Student: How does an antibody grip a surface that sets an acidic loop beside a stretch of hydrophobic side chains? That is the problem posed by this site on phosphoribosylglycinamide formyltransferase 1 from a Pyrinomonadaceae bacterium.

The target is: MRIIKKPLLDAFAGRIINIHPALLPSFPGLNVQKKALEWGVKFSGCTVHFVDDTVDGGPIIVQAAVPVLDDDTPEKLAERILKEEWRIYTEAINLVLSGKYKIDGRRVIRTDG

The starting antibody Fv is: VH: QVQLVQSGAEVKKPGSSVKVSCKASGYTFTRFFMHWVRQAPGQGLEWMGWIKPYDDKTQYNEKFKGRVTITADKSTSTAYMELSSLRSEDTAVYYCARWTISALYWGQGTTVTVSS VL: DIQMTQSPSSLSASVGDRVTITCKASQNIFLGLAWYQQKPGKAPKSLISSLALLQSGVPSRFSGSGSGTDFTLTISSLQPEDFATYFCQQRFSNARTFGQGTKVEIK

The two are predicted to dock like this:
Amino acid sequence: MRIIKKPLLDAFAGRIINIHPALLPSFPGLNVQKKALEWGVKFSGCTVHFVDDTVDGGPIIVQAAVPVLDDDTPEKLAERILKEEWRIYTEAINLVLSGKYKIDGRRVIRTDG
Amino acid sequence: QVQLVQSGAEVKKPGSSVKVSCKASGYTFTRFFMHWVRQAPGQGLEWMGWIKPYDDKTQYNEKFKGRVTITADKSTSTAYMELSSLRSEDTAVYYCARWTISALYWGQGTTVTVSS
Amino acid sequence: DIQMTQSPSSLSASVGDRVTITCKASQNIFLGLAWYQQKPGKAPKSLISSLALLQSGVPSRFSGSGSGTDFTLTISSLQPEDFATYFCQQRFSNARTFGQGTKVEIK
Repeated sequence: MRIIKKPLLDAFAGRIINIHPALLPSFPGLNVQKKALEWGVKFSGCTVHFVDDTVDGGPIIVQAAVPVLDDDTPEKLAERILKEEWRIYTEAINLVLSGKYKIDGRRVIRTDG
Repeated sequence: QVQLVQSGAEVKKPGSSVKVSCKASGYTFTRFFMHWVRQAPGQGLEWMGWIKPYDDKTQYNEKFKGRVTITADKSTSTAYMELSSLRSEDTAVYYCARWTISALYWGQGTTVTVSS
Repeated sequence: DIQMTQSPSSLSASVGDRVTITCKASQNIFLGLAWYQQKPGKAPKSLISSLALLQSGVPSRFSGSGSGTDFTLTISSLQPEDFATYFCQQRFSNARTFGQGTKVEIK
């Protein structure tokens, strides 16, 4: 896995791809961790998707599931998810830079073997 | 089928305003940005702005200096672009467009002619 | 705003020719450039999305390359239906600015 420096991550964020701290399409928008805990989900996570001119965001590139623990607060859940955010954000940037994928409607299909 | 159907051609005098409509069908209108683009005769494409019909947020090209207003009517699935203080250089074909990474739809275009 | 400069502004070519069109951005836009084809009296048609991805139904003779500030659209073997005007567009910033266009004419 290539190490991606912060300036490259910042240039991509919100312009080409975006990361959201939920398993989209669940819990779009703000206050995601509070909403997830209030709904009582047993798994949450994070989603990296293309930036698209849609309210819901463009096609999903990669997701990571993160367990919700019985003693979670929004802050504890967010911290656990954040670790996975860095991992899958790096993975998504490397995939996009490689060009080894195709897009079929909303589906991102990897072609990197 | 996604369709974007625009209002008809207009002839306007300098200093007046024009409001072009774009009626959308075949998709959930509120879930997609609507863009407006114009093209003067023999010229390239010029982006004017977008609206999110869901919450009416907009962003405009600074070139138009507050002369452009983009609105949406969710009940009729119709977007509008109004350009005020018209000048002869505003003569162009005006397009609405719905853009995604996988699909691009344009309206048929609306010719606006500004002449005395 | 990010300025997009295309070259050439026009070119004449024959069926079967390899055609290249370049687009230069005033700042680094990474992979955020799209290519469009426009025929007279018609709305533009997308050829290559931002990220250099060929759109569905677009012939494989079209390809996009480049990153950063310098980008190229290539038509490997020009066909009669390819005589049109071609535009680049940056999609890196919200402004979505276009190049001025390149007209491809029959020789």

Tutor: Buried carboxylates generally need polar partners, while hydrocarbon needs a close fit. All the structures and outcomes we discuss are computed, not measured. H: and L: mark the binder's heavy and light chains, each numbered sequentially, and target residues have no prefix. Each step alters the baseline, the best design so far.

Student: We begin with S to E at position H:102 and F to Q at position L:92. The serine hydrogen-bonds to the G105 backbone, and the phenylalanine lies against A11, R15 and I16. What happens?

Tutor: Predicted affinity falls, so the baseline stays. No reliable bound structure emerges, but replacing a ring with a polar amide may sacrifice packing.

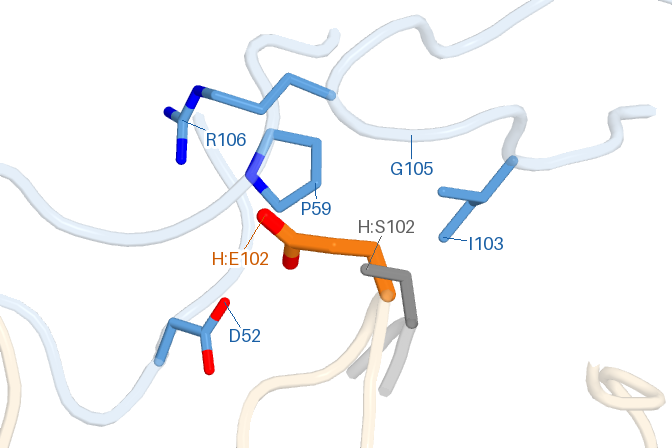
S to E at position H:102, with the old side chain gray, the new one orange, and target residues including I103, G105 and R106 blue. Here and below, any dashes link polar atoms that lie close in one sampled model; only those that persist from model to model count as bonds in the text.

Student: What about T to A at position H:100, which touches D52, with S to D at position H:102, beside G105?

Tutor: This is a poorer predicted binder, again with an uncertain pose. Another acid near an acidic loop could be unwelcome, though the trimmed threonine may matter too.

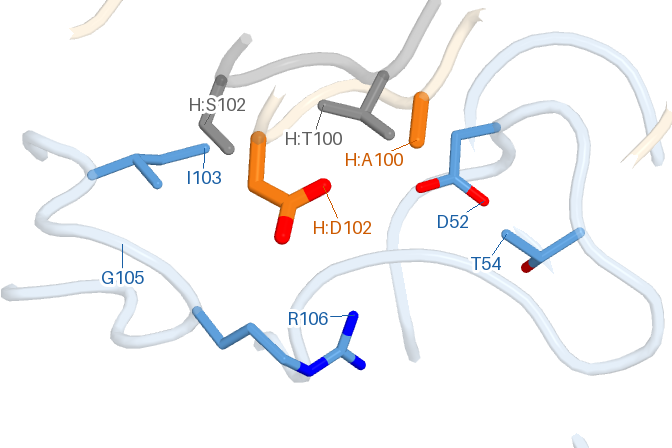
S to D at position H:102 and T to A at position H:100, with target D52, T54 and G105.

Student: Next come F to L at position H:33 and L to V at position L:51. H:F33 rests on D53 and T54 and shares a backbone hydrogen bond with D53, while L:L51 touches F50.

Tutor: The calculation disfavors the pair. Both side chains shrink and might leave gaps, but there is no dependable structure to check.

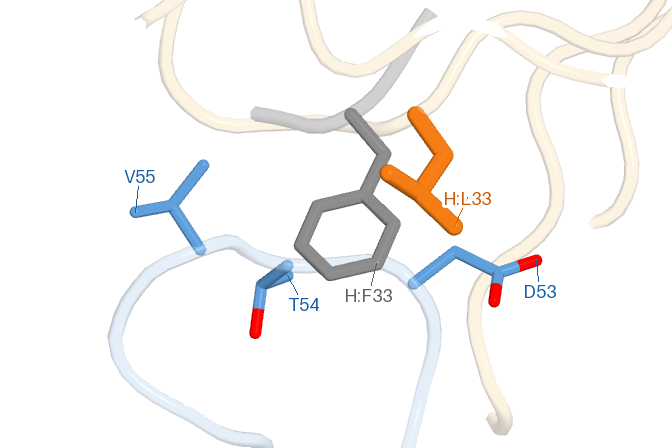
F to L at position H:33, with target D53, T54 and V55.

Student: And F to Y at position L:30 with R to L at position L:91? The ring sits against L8, A11 and F12, and the arginine forms a salt bridge with D53.

Tutor: That gives a predicted loss. The geometry is unresolved, but leucine cannot form a salt bridge, which is a plausible cost.

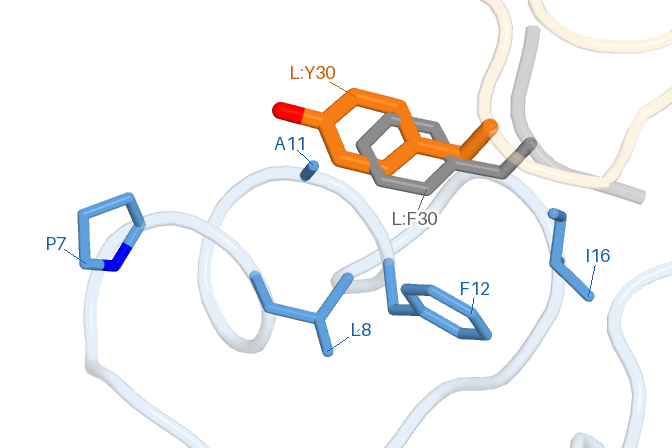
F to Y at position L:30, with target L8, A11 and F12.

Student: Suppose we change those partners of G105 and D53 differently: S to K at position H:102 and R to T at position L:91.

Tutor: Predicted affinity falls sharply, and no trustworthy pose results. Both steps that remove L:R91 lose ground, suggesting that its charge matters, although neither isolates it.

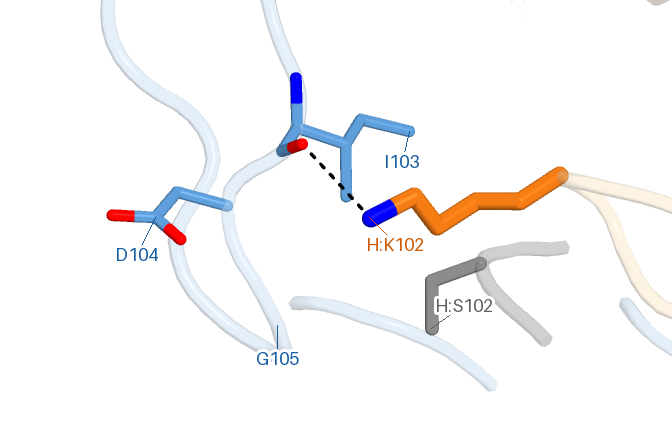
S to K at position H:102, with target I103, D104 and G105.

Student: How about R to K at position H:31, with S to L at position H:102 beside G105? H:R31 touches V55, bonds to its backbone and pairs with D56.

Tutor: Predicted affinity is about level, and the baseline stays. Lysine keeps the backbone bond and salt bridge. Leucine trades serine's hydrogen bond for added contact with P59 and R106, while H:I101 loses P59 and I103. Gains and losses may cancel.

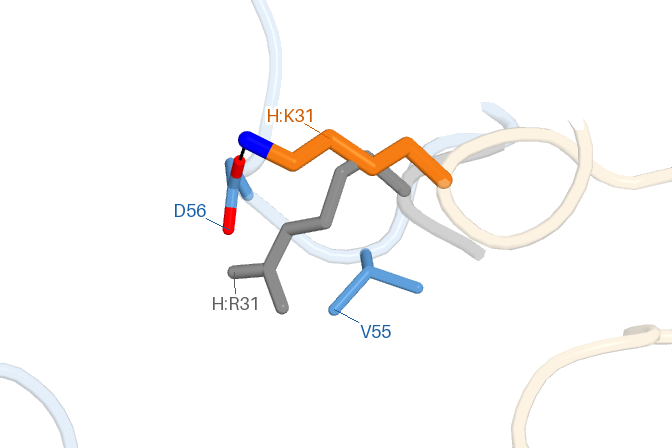
R to K at position H:31, with target V55 and D56.

Student: Now take R to N at position H:31, that partner of V55 and D56, and H to R at position H:35, which hydrogen-bonds to D53.

Tutor: The calculation shows no real preference, so neither change is kept. Asparagine retains only the backbone bond to V55, while H:R35 gains a salt bridge with D53. Perhaps that offsets the one lost at D56.

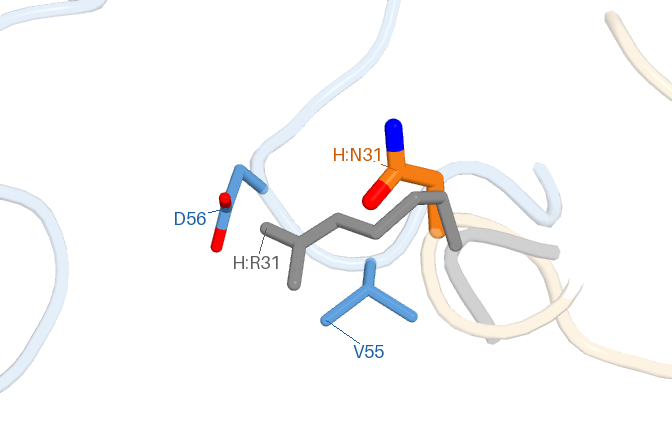
R to N at position H:31, with target V55 and D56.

Student: What follows from L to I at position L:31 and F to Y at position L:92? The leucine touches V96 and L97, and the ring meets A11, R15 and I16.

Tutor: A large predicted gain makes this the new baseline. L:I31 contacts I16 and V96, and L:F30 now reaches I16 too. L:Y92 stays against R15 and I16 and hydrogen-bonds to the A11 backbone. Closer packing around I16 and the new bond probably help, but their shares cannot be separated.

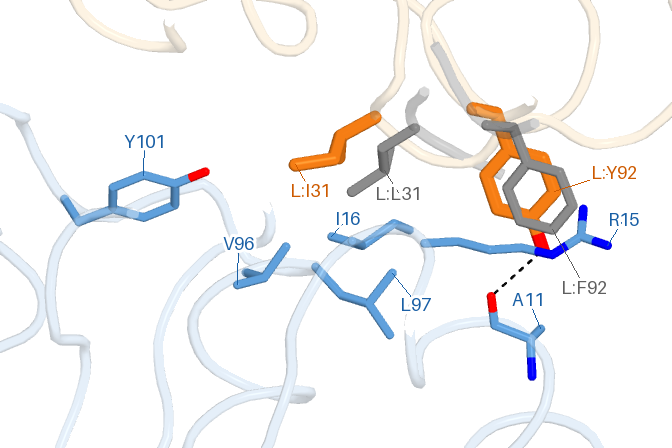
F to Y at position L:92 and L to I at position L:31, with target A11, R15, I16 and V96.

Student: From there, consider F to Y at position H:33, over D53 and T54, and I to R at position L:31, against I16 and V96.

Tutor: The result is a poorer predicted binder. Tyrosine keeps the old ring's contacts. Arginine bonds to the V96 backbone and reaches G99 but leaves I16, so lost hydrophobic packing may outweigh the added bond.

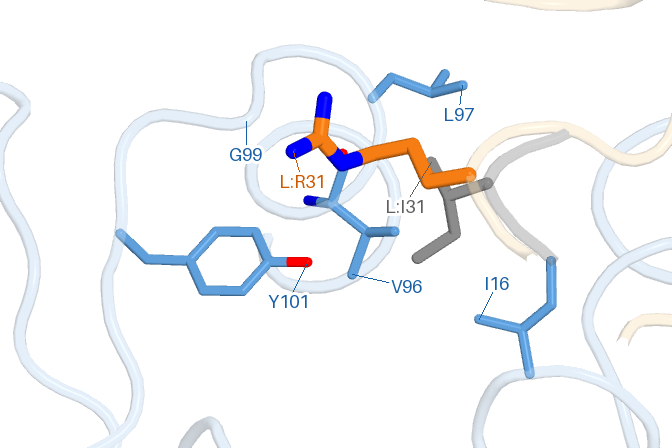
I to R at position L:31, with target I16, V96 and G99.

Student: What of S to G at position H:102 and F to S at position L:30? The serine bonds to G105, and the ring spans L8, A11, F12 and I16.

Tutor: Predicted affinity falls. Glycine only grazes I103, and L:S30 retains just F12. A small polar side chain probably cannot cover that hydrophobic patch, and the G105 bond is gone as well.

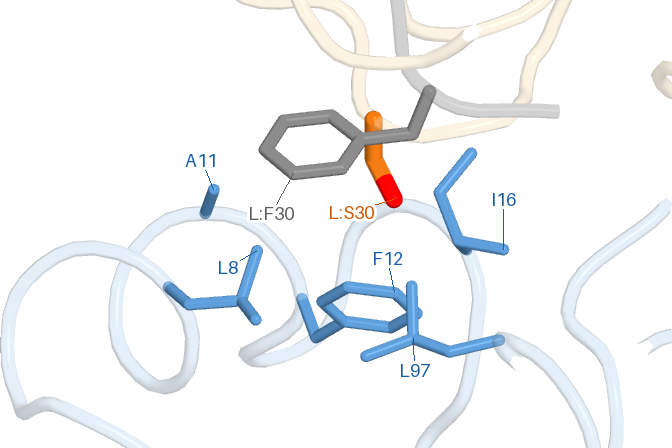
F to S at position L:30, with target L8, A11, F12 and I16.

Student: Then R to K at position H:31 and F to R at position H:33? Together, the old residues cover the loop from D53 to D56.

Tutor: The calculation strongly disfavors this. H:R33 gains a salt bridge with D53 but loses T54, while H:T100 and H:I101 stop packing against D52. Since the lysine appears in an earlier neutral step, suspicion falls on the arginine. It may crowd D53, which already pairs with L:R91 and L:R96.

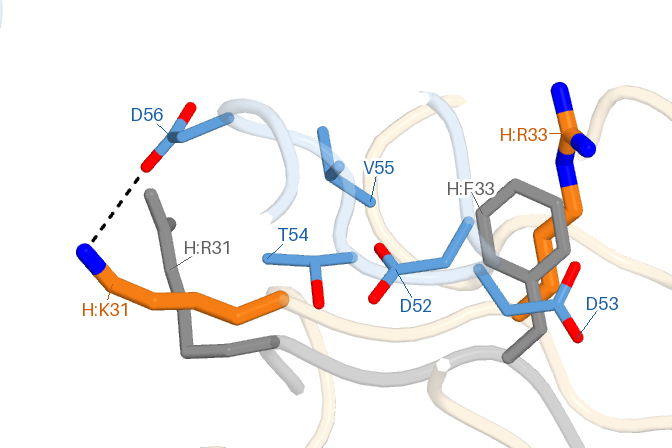
R to K at position H:31 and F to R at position H:33, with target D52 through D56.

Student: What if F to R at position H:33, on D53 and T54, comes with T to D at position H:100, on D52?

Tutor: That is another large predicted loss, with no reliable pose. It adds to the case for keeping the ring, though aspartate beside D52 could bring its own repulsion.

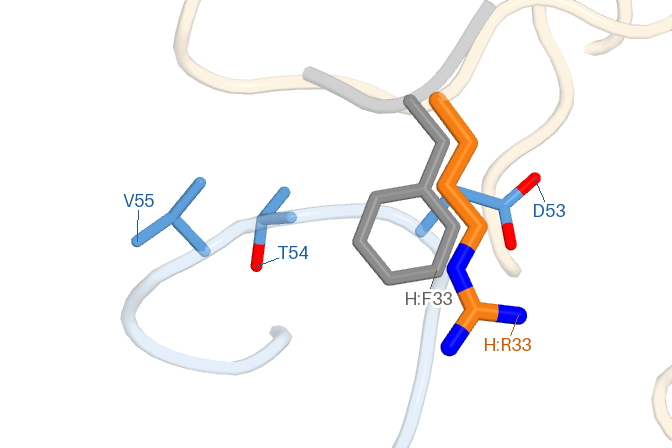
F to R at position H:33, with target D53, T54 and V55.

Student: Next are L to I at position L:53, which touches Y101 and I103, and Y to L at position L:92, which bonds to A11 and contacts R15 and I16.

Tutor: This is a much poorer predicted binder. L:L92 still touches R15 and I16 but lacks the A11 bond, and L:I53 loses Y101. Either could contribute, and the missing aromatic ring and hydroxyl are plausible causes.

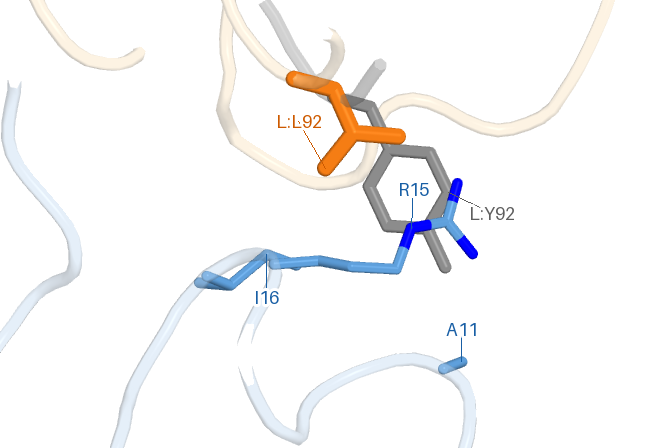
Y to L at position L:92, with target A11, R15 and I16.

Student: How do Y to F at position H:54, against V55, and T to A at position H:100, against D52, fare?

Tutor: They bring a predicted loss. Phenylalanine still meets V55, but alanine hardly reaches D52 or T54, and H:R31 loses its packing on V55. Threonine's bulk may help seat the binder against this loop.

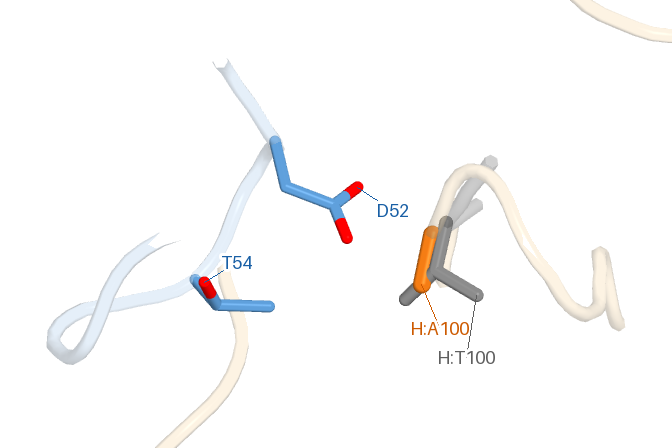
T to A at position H:100, with target D52 and T54.

Student: Consider A to K at position L:52 and L to V at position L:53. The alanine has no consistent target contact, and the leucine touches Y101 and I103.

Tutor: Predicted affinity rises, and both changes join the baseline. L:K52 lies against Y101 and hydrogen-bonds to the backbones of G99 and Y101, while L:V53 keeps I103. Lysine's reach and its amino group, a good partner for carbonyls, likely more than replace what valine gives up, though neither change is tested alone.

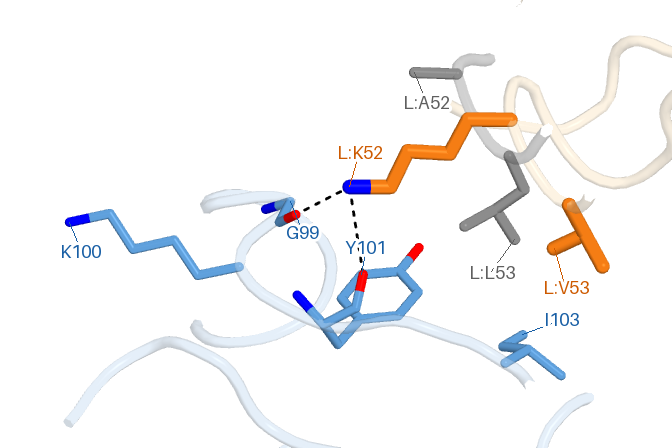
L to V at position L:53 and A to K at position L:52, with target G99, Y101 and I103.

Student: What about R to K at position H:31, by V55 and D56, with I to L at position H:101? That isoleucine contacts F50, D52 and I103, and its backbone bonds to D52.

Tutor: The pair is disfavored by the calculation. Leucine loses I103 and the D52 bond, while lysine keeps its polar contacts but loses packing on V55. The branching of the H:101 side chain may matter for fit.

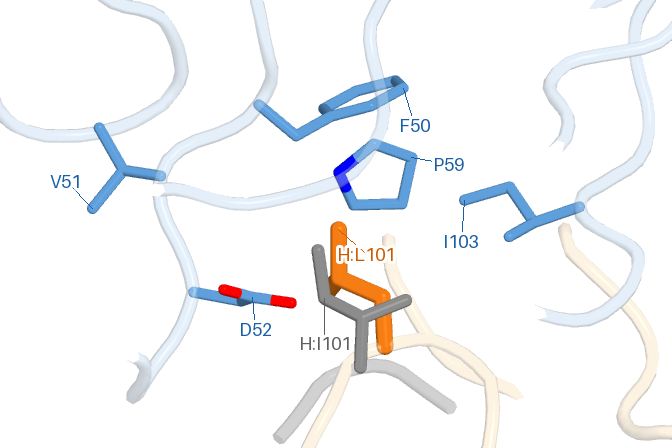
I to L at position H:101, with target F50, D52 and I103.

Student: And T to S at position H:100, on D52, with I to L at position H:101, on F50, D52 and I103?

Tutor: Predicted affinity falls steeply. Serine merely brushes D52 and T54. Leucine keeps the D52 bond here and touches P59, but again misses I103. Loosening neighboring positions together may explain the size of the loss.

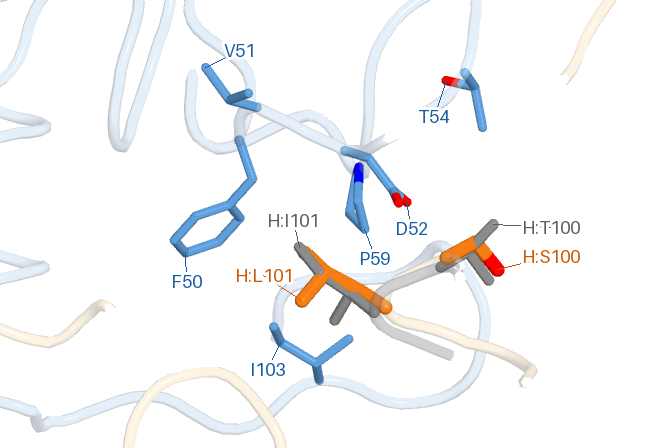
I to L at position H:101 and T to S at position H:100, with target F50, D52, P59 and I103.

Student: Which design comes out best overall?

Tutor: The one carrying L:I31, L:K52, L:V53 and L:Y92, with the heavy chain unchanged. It is a far better predicted binder than the start, and its interface is modelled with moderate confidence.

Its sequence is: VH: QVQLVQSGAEVKKPGSSVKVSCKASGYTFTRFFMHWVRQAPGQGLEWMGWIKPYDDKTQYNEKFKGRVTITADKSTSTAYMELSSLRSEDTAVYYCARWTISALYWGQGTTVTVSS VL: DIQMTQSPSSLSASVGDRVTITCKASQNIFIGLAWYQQKPGKAPKSLISSLKVLQSGVPSRFSGSGSGTDFTLTISSLQPEDFATYFCQQRYSNARTFGQGTKVEIK

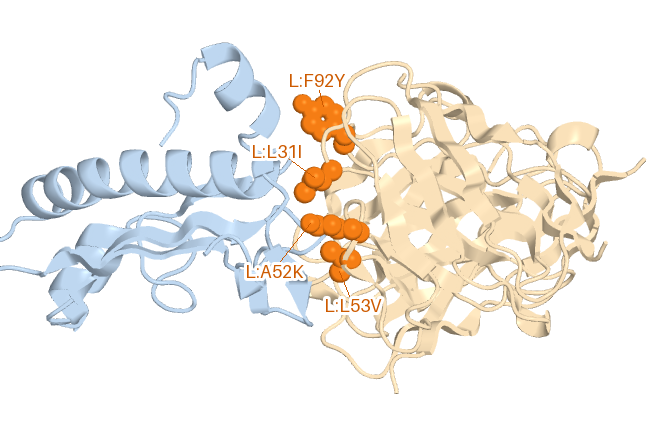
The whole final complex, with the target pale blue, the binder pale orange and the side chains that differ from the start as orange spheres.

Student: So what does this target want from a binder?

Tutor: The changes come in pairs, so single-position lessons are inferences. At the acidic loop, the predictions favor L:R91 and L:R96 pairing with D53, phenylalanine at H:33, and beta-branched H:T100 and H:I101 against D52, with the isoleucine reaching F50 and I103. H:31 seems more tolerant, perhaps because its bond to V55 uses the backbone.

On the hydrophobic surface, they favor phenylalanine at L:30 and isoleucine at L:31 around I16. Nearby, they favor side chains that both pack and hydrogen-bond to target backbone: tyrosine at L:92 for A11, and lysine at L:52 for G99 and Y101, beside valine at L:53.

They disfavor designs with acids at H:100 or H:102, arginine at H:33 or L:31, leucine at H:101, or smaller side chains at H:100, L:30 or L:92. New polar contacts appear most useful when the surrounding packing survives.